The target is the DNA polymerase III chi subunit, a HolC family protein from Francisellaceae.

Target sequence: MKVSFRILNSNIDEELMNYITDFVVKGYSPEKRVAILADKTLAKHIDEKLWKDGEDIFIPHFCAINSTEYDKYPNVPVFITDNMFLVLDHDLLINITNLPVNIAKKAPKEIIEIVDQKENRLAVSRKKYVYYKQLGIQPKHEKG

Starting binder: MSEIEKFIEEFYKKLSKELGSEKQAELFETFVKGTFKFLLELGDPQVVSDFLNKQYERIKEKFQ

Modelled complex:
Amino acid sequence: MKVSFRILNSNIDEELMNYITDFVVKGYSPEKRVAILADKTLAKHIDEKLWKDGEDIFIPHFCAINSTEYDKYPNVPVFITDNMFLVLDHDLLINITNLPVNIAKKAPKEIIEIVDQKENRLAVSRKKYVYYKQLGIQPKHEKG
Amino acid sequence: MSEIEKFIEEFYKKLSKELGSEKQAELFETFVKGTFKFLLELGDPQVVSDFLNKQYERIKEKFQ
């Protein structure tokens, strides 16, 4: 199981959203299940951006942020949610929340922690790194 | 060809014809082709139709 941190050079939310959507579209494969874990506001923004920015390609995705949505499309290739209990069975999990992913019982194949230059995200990223280290994982740092 | 496969083929072509422009229809058909494995895995015509109707509506919104 792999964990990596991608550290962006910007503190602007729009650039964070551009990075995430570009990353997901560029890596899209119908054989790969990807989850994006984000708070409700960011999750909705990512969902809208994936619809708007892909003029030539609509990737299959679904955003679930309430109880009536969480189980609606269980195998959608790109799943966007605020519910951390629903993102542990994916090939790739992209985390942009302020909490590490609780992987004590089950884990995705790979976790990418996205961090930008907002102070709260930087501070939280250090706590996330310690958490994964304490589980015996050696996180990698990669350019954004 | 399975029953769900026939349903998907017939249903998406129906929706594609109802779109108002060739660009919208082309985008919708590209989406369906790219997601066909996922649509088959849903397995249920009502679940498939709900998903495809939502994608259809979003394509209409994007190009208005």

The structures and effects on binding described here are a model's predictions, presumably reasonable ones, and none has been measured.

With tryptophan in place of Lys54 and leucine in place of Lys62, both in the binder's third helix, the first variant ranks lower than the starting design. Neither design settles into a reliable position on the target, so contacts cannot explain the difference. The starting design remains the template.

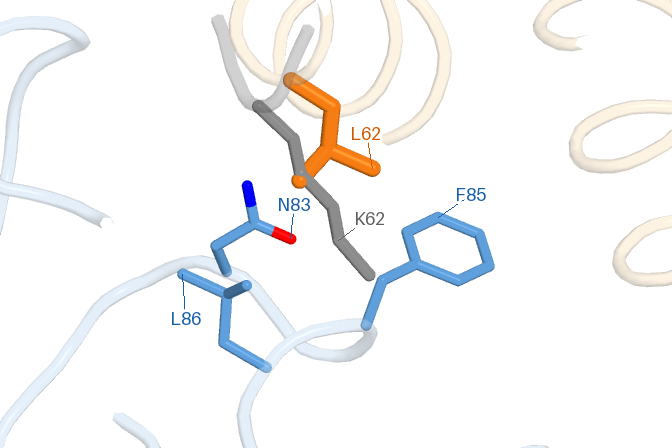
Leucine in place of Lys62 near target Asn83, Phe85 and Leu86, with the old binder laid onto the new pose, the old side chain gray, the new one orange and target residues blue. These views use one predicted model apiece and draw its polar contacts as dashes; the description keeps to bonds found in a majority of the models.

Valine in place of the binder's Phe51, also in helix 3, is expected to hurt. A large aromatic ring gives way to a small branched group, but the binder's placement is uncertain both before and after.

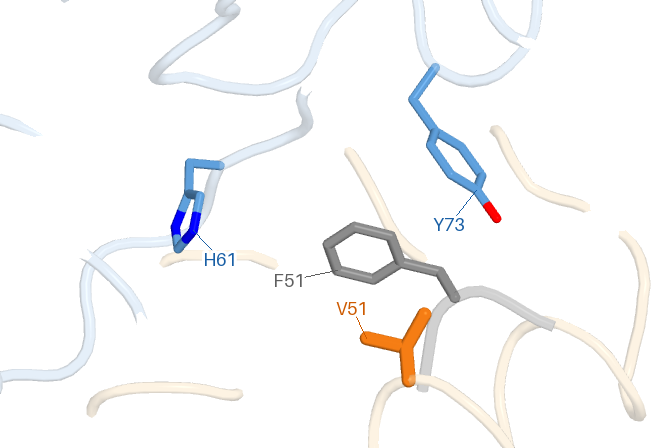
Valine in place of Phe51, with target His61 and Tyr73.

Leucine in place of Gly34 in helix 2, together with serine in place of Phe51, ranks lower. One substitution adds bulk and the other removes it. The docking stays unresolved, and their effects cannot be separated.

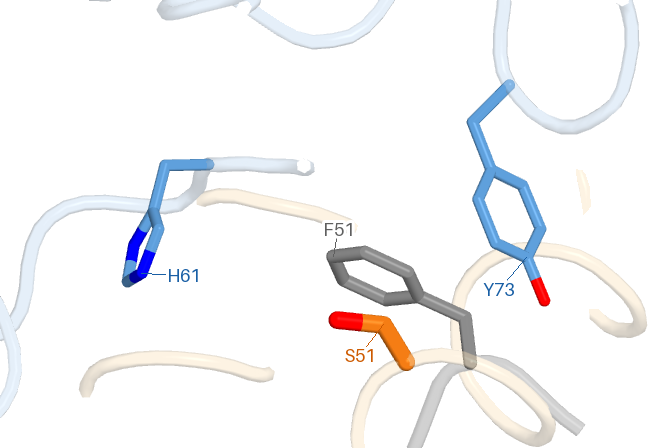
Serine in place of Phe51, with target His61 and Tyr73.

A variant with tyrosine in place of Lys37 and leucine in place of Arg58 ranks below the template. The binder gives up positive charge on helices 2 and 3, and there are still no dependable contacts to interpret.

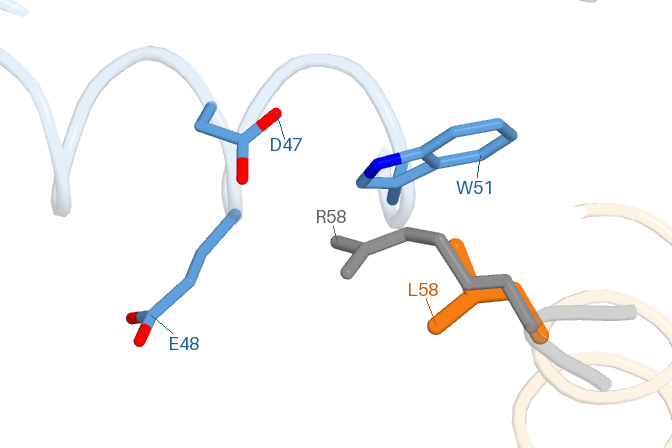
Leucine in place of Arg58, with target Asp47, Glu48 and Trp51.

Isoleucine in place of Leu27 and alanine in place of Thr35, both in helix 2, are together expected to help. The model now places the binder with confidence. Ile27 rests against target Asp56 and Phe58, and Ala35 against target Pro60. A small nonpolar side chain may let the helix sit closer to that proline, though either substitution could be responsible. This variant becomes the template.

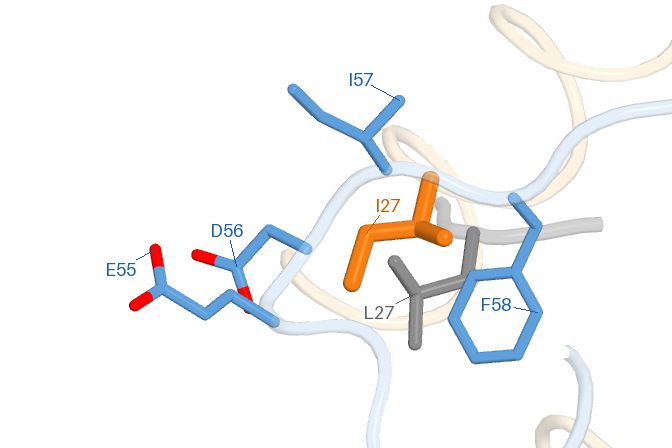
Isoleucine in place of Leu27, with target Glu55, Asp56, Ile57 and Phe58.

Tyrosine in place of Phe31, combined with leucine in place of Phe51, ranks far lower. In the template, the binder's Phe31 covers target Phe58, Ile59 and Pro60, while its Phe51 meets target Pro60 and Tyr73. The variant has no well-defined docking. A hydroxyl on a hydrophobic patch, the loss of a ring, or both could be the cause.

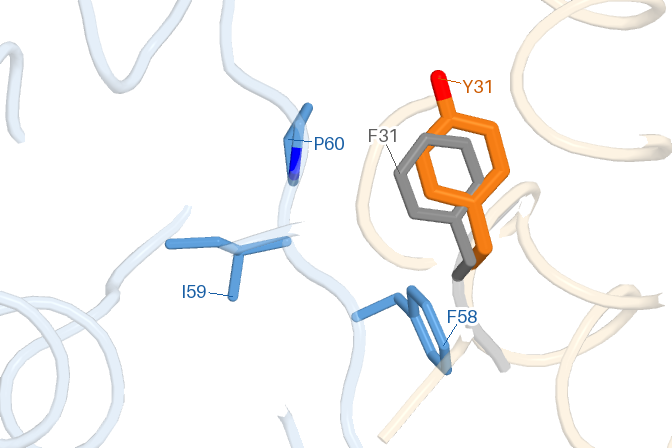
Tyrosine in place of Phe31 near target Phe58, Ile59 and Pro60, with the variant laid onto the earlier design's pose.

Putting leucine in place of Gln55 and lysine in place of Ile59 is expected to hurt greatly. The binder's Gln55 lies against target Trp51 and Phe58, and its Ile59 against the same phenylalanine. After the substitutions, placement becomes uncertain. Burying lysine's charge in a nonpolar contact may be costly, but the leucine could also contribute.

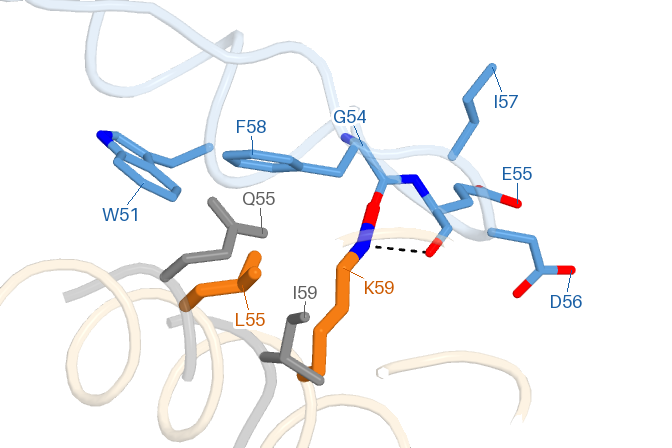
Lysine in place of Ile59 and leucine in place of Gln55, with target Trp51, Asp56 and Phe58.

Tyrosine in place of Phe38 ranks lower. The binder's phenylalanine nestles against target Tyr73, Asn75, Val76 and Pro77. Tyrosine still touches Asn75, Val76 and Pro77 and hydrogen-bonds to the backbone of target Tyr73 and Pro74. Elsewhere, binder Lys37 gains target Pro30 and binder Ile59 moves from target Phe58 to Trp51. Binder Phe51 loses target Pro60, and binder Lys62 loses its bond to the backbone of target Gly54. Making room for the hydroxyl seems to cost more than its bonds return.

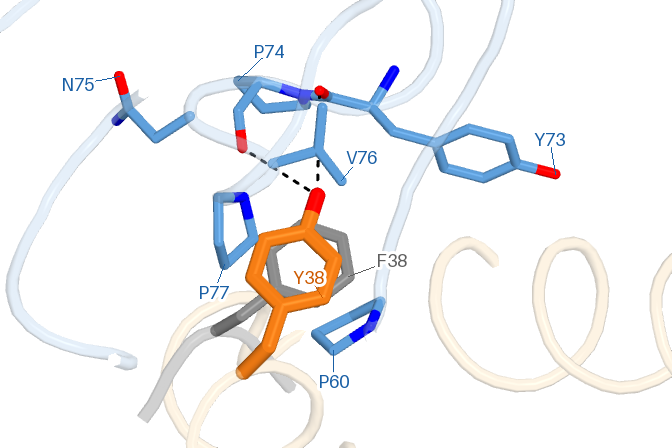
Tyrosine in place of Phe38, with target Tyr73, Pro74, Asn75, Val76 and Pro77.

With phenylalanine in place of Arg58, the binder ranks far below the template. The arginine forms a salt bridge with target Asp47 and leans on target Trp51, whereas the variant cannot be placed reliably. A rigid hydrophobic ring may be a poor match for this partly polar site.

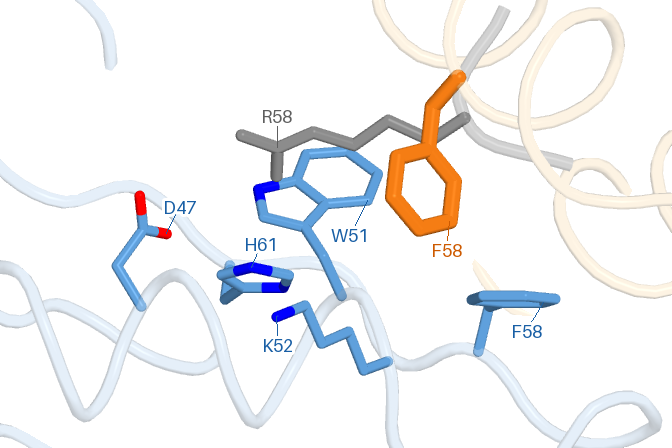
Phenylalanine in place of Arg58, with target Asp47, Trp51 and Lys52.

Glutamine in place of Arg58 and tyrosine in place of Phe63 give a variant that ranks higher. Gln58 keeps the contact with target Trp51 without the salt bridge to Asp47, so that bridge appears dispensable. Tyr63 stays against target Phe58, as the phenylalanine does, and adds hydrogen bonds to target Asp56 and the backbone of Glu55. Binder Phe51 also reaches target Val76. The new bonds are a plausible source of the gain, although neither substitution is tried alone. Both are carried into the template.

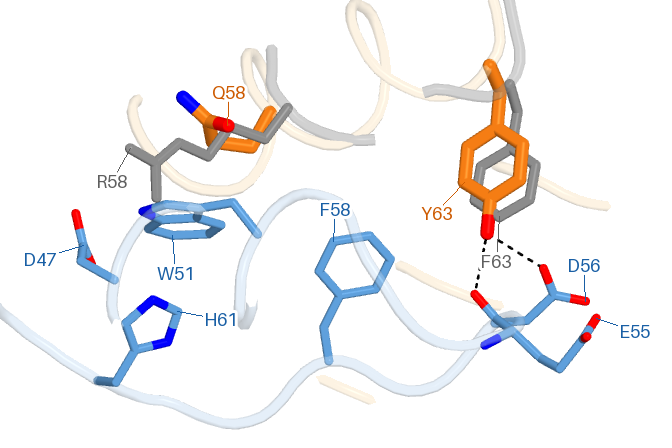
Tyrosine in place of Phe63 and glutamine in place of Arg58, with target Asp47, Trp51, Glu55, Asp56 and Phe58.

Tyrosine in place of Phe51 is expected to help greatly. The binder's phenylalanine touches target Pro60, Tyr73 and Val76. Tyrosine keeps Tyr73, exchanges the others for target Trp51, and hydrogen-bonds to the backbone of target His61. Binder Phe38 picks up target Pro60, while binder Lys62 leaves target Phe58. The site seems to reward a ring long enough to carry a hydroxyl to the backbone, which valine, serine and leucine do not offer. This variant is the new template.

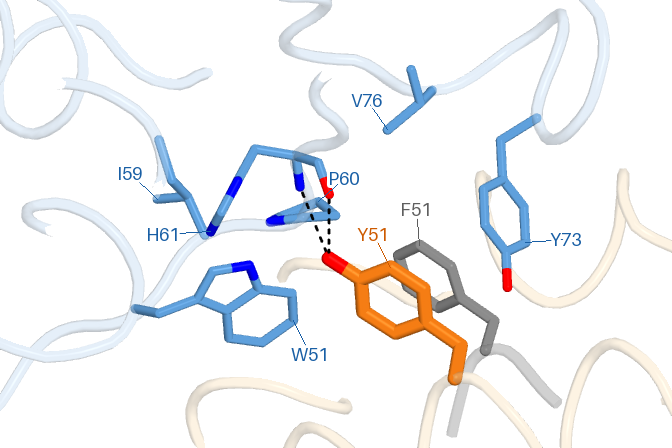
Tyrosine in place of Phe51, with target Trp51, Pro60, His61 and Tyr73.

Alanine in place of Ile27, paired with tyrosine in place of Lys37, ranks far lower. The shorter Ala27 keeps target Phe58 but no longer reaches Asp56. Lys37's salt bridge to target Glu31 disappears, and the tyrosine only grazes target Pro30 and Glu31. Binder Lys62 gains target Lys52 and Phe58, but binder Phe38, Tyr51 and Gln55 lose target Pro60, Trp51 and Phe58, respectively. Either substitution may loosen the fit.

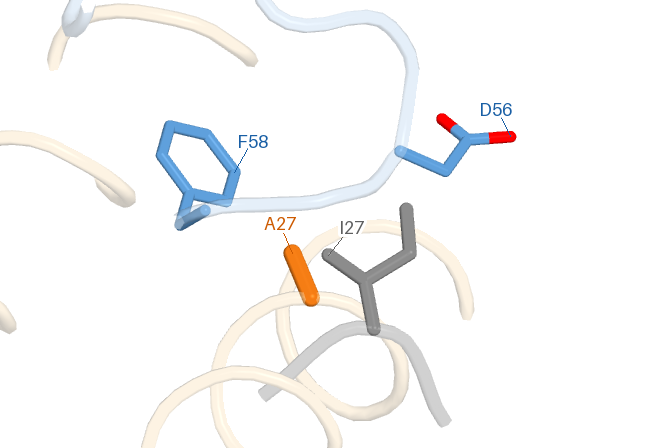
Alanine in place of Ile27, with target Asp56 and Phe58.

Glycine in place of Ala35 along with tyrosine in place of Phe38 is expected to hurt badly. Both binder positions touch target Pro60 in the template, and the variant's docking is unresolved. Tyr38 already ranks lower on its own in an earlier template. Glycine may add to the cost by removing a methyl group and making helix 2 less stable.

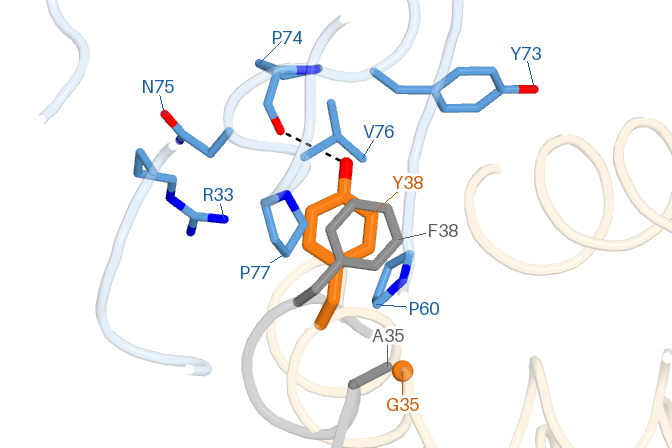
Tyrosine in place of Phe38 and glycine in place of Ala35, with target Pro60, Tyr73, Val76 and Pro77.

The variant carrying glutamate in place of Lys23 and leucine in place of Ile59 ranks much lower. Lys23, in helix 2, forms a salt bridge with target Asp56, and glutamate puts a negative charge beside that aspartate. Leu59 keeps isoleucine's contact with target Phe58, which binder Lys62 now also touches. Binder Phe38 loses target Pro60, and binder Tyr51 loses target Trp51. Repulsion is the likelier explanation, though the leucine cannot be ruled out.

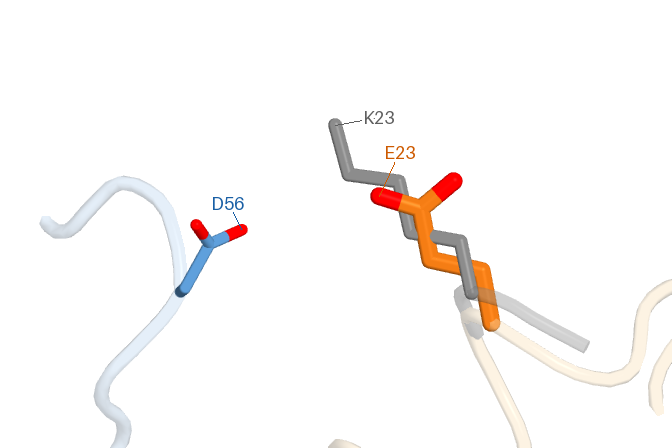
Glutamate in place of Lys23, with target Asp56.

Arginine in place of Thr30 in helix 2 ranks far lower. The threonine has no consistent partner on the target, while arginine hydrogen-bonds to the backbone of target Asp56. Binder Tyr51, however, loses its contact with target Trp51. The long side chain may shift the binder, but these contacts hardly account for so large a drop.

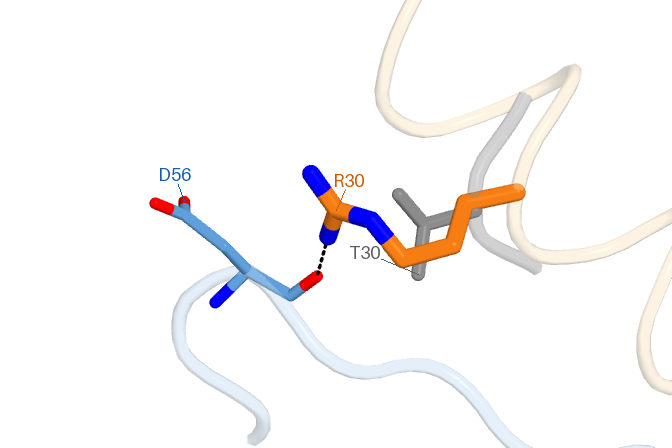
Arginine in place of Thr30, with target Asp56.

Together, leucine in place of Phe38 and arginine in place of Glu41 are expected to hurt severely. The binder's Phe38 spans target Pro60, Tyr73, Asn75, Val76 and Pro77, whereas its Glu41 only brushes Asn75. The variant finds no dependable position. Losing the broad ring is the more plausible cause, though the charge reversal may matter too.

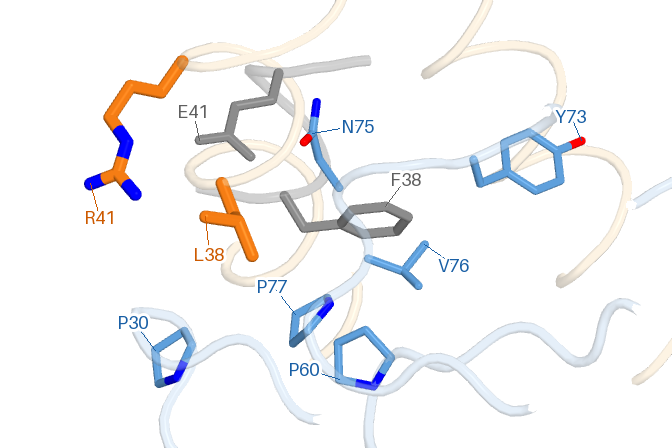
Leucine in place of Phe38 and arginine in place of Glu41, with target Pro60, Tyr73, Asn75, Val76 and Pro77.

Lysine in place of Ile27 with glutamate in place of Gln58 ranks far below the template. Lys27 forms a salt bridge with target Asp56 but gives up target Phe58, and binder Lys23 loses its own bridge to that aspartate. Glu58 still touches target Trp51. Binder Tyr51 trades target Trp51 for Pro60, which binder Phe38 loses. The lysine seems merely to replace an existing bridge at the expense of packing, and glutamate may be unwelcome near target Asp47.

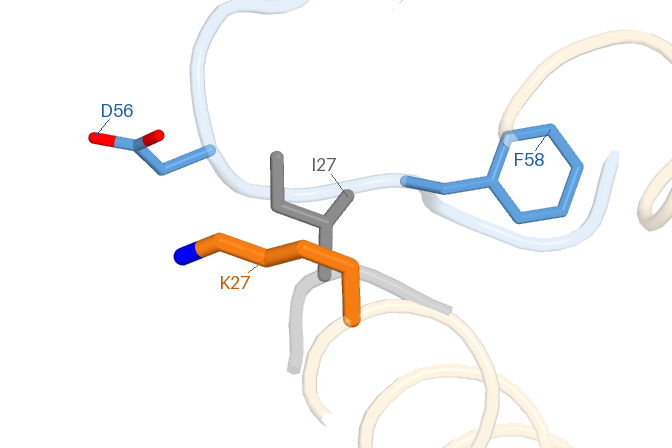
Lysine in place of Ile27, with target Asp56 and Phe58.

The best design is therefore the template carrying Ile27, Ala35, Tyr51, Gln58 and Tyr63. It ranks far higher than the starting design, and its interface is predicted with confidence.

Final binder: MSEIEKFIEEFYKKLSKELGSEKQAEIFETFVKGAFKFLLELGDPQVVSDYLNKQYEQIKEKYQ

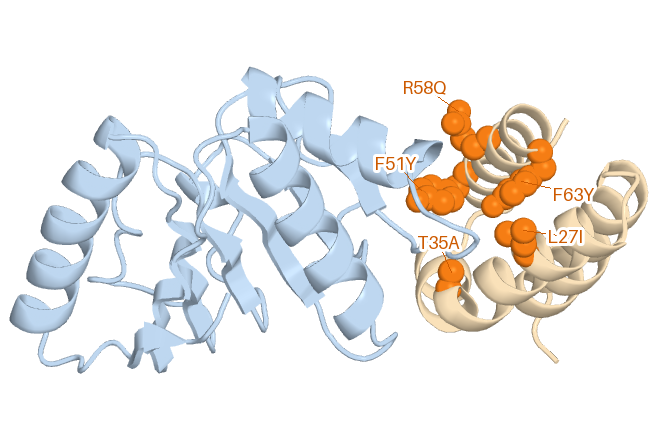
The whole final complex, with the target pale blue, the binder pale orange and the side chains that differ from the start as orange spheres.

The predictions favor a binder whose second and third helices cover the target's Trp51, Phe58, Pro60 and the loop from Tyr73 to Pro77. On the binder, that means isoleucine at 27 and 59 and phenylalanine at 31 against target Phe58, alanine at 35 against target Pro60, and phenylalanine at 38 against the loop. Tyrosine at binder position 51, bonded to the backbone of target His61, is the best-supported single choice. Tyrosine at 63 is also favored, reaching target Glu55 and Asp56. Binder lysines at 23 and 37 complement target Asp56 and Glu31, and glutamines at 55 and 58 suit target Trp51. Many of these preferences rest on paired substitutions and remain tentative.

The predictions argue against tyrosine at binder position 38, arginine at 30 and phenylalanine at 58. Less directly, they disfavor shrinking the hydrophobic side chains at 27, 38 and 51, putting charge against target Phe58, or bringing an acid near target Asp56. An added hydrogen bond or salt bridge is not expected to help when the surrounding packing is lost in exchange.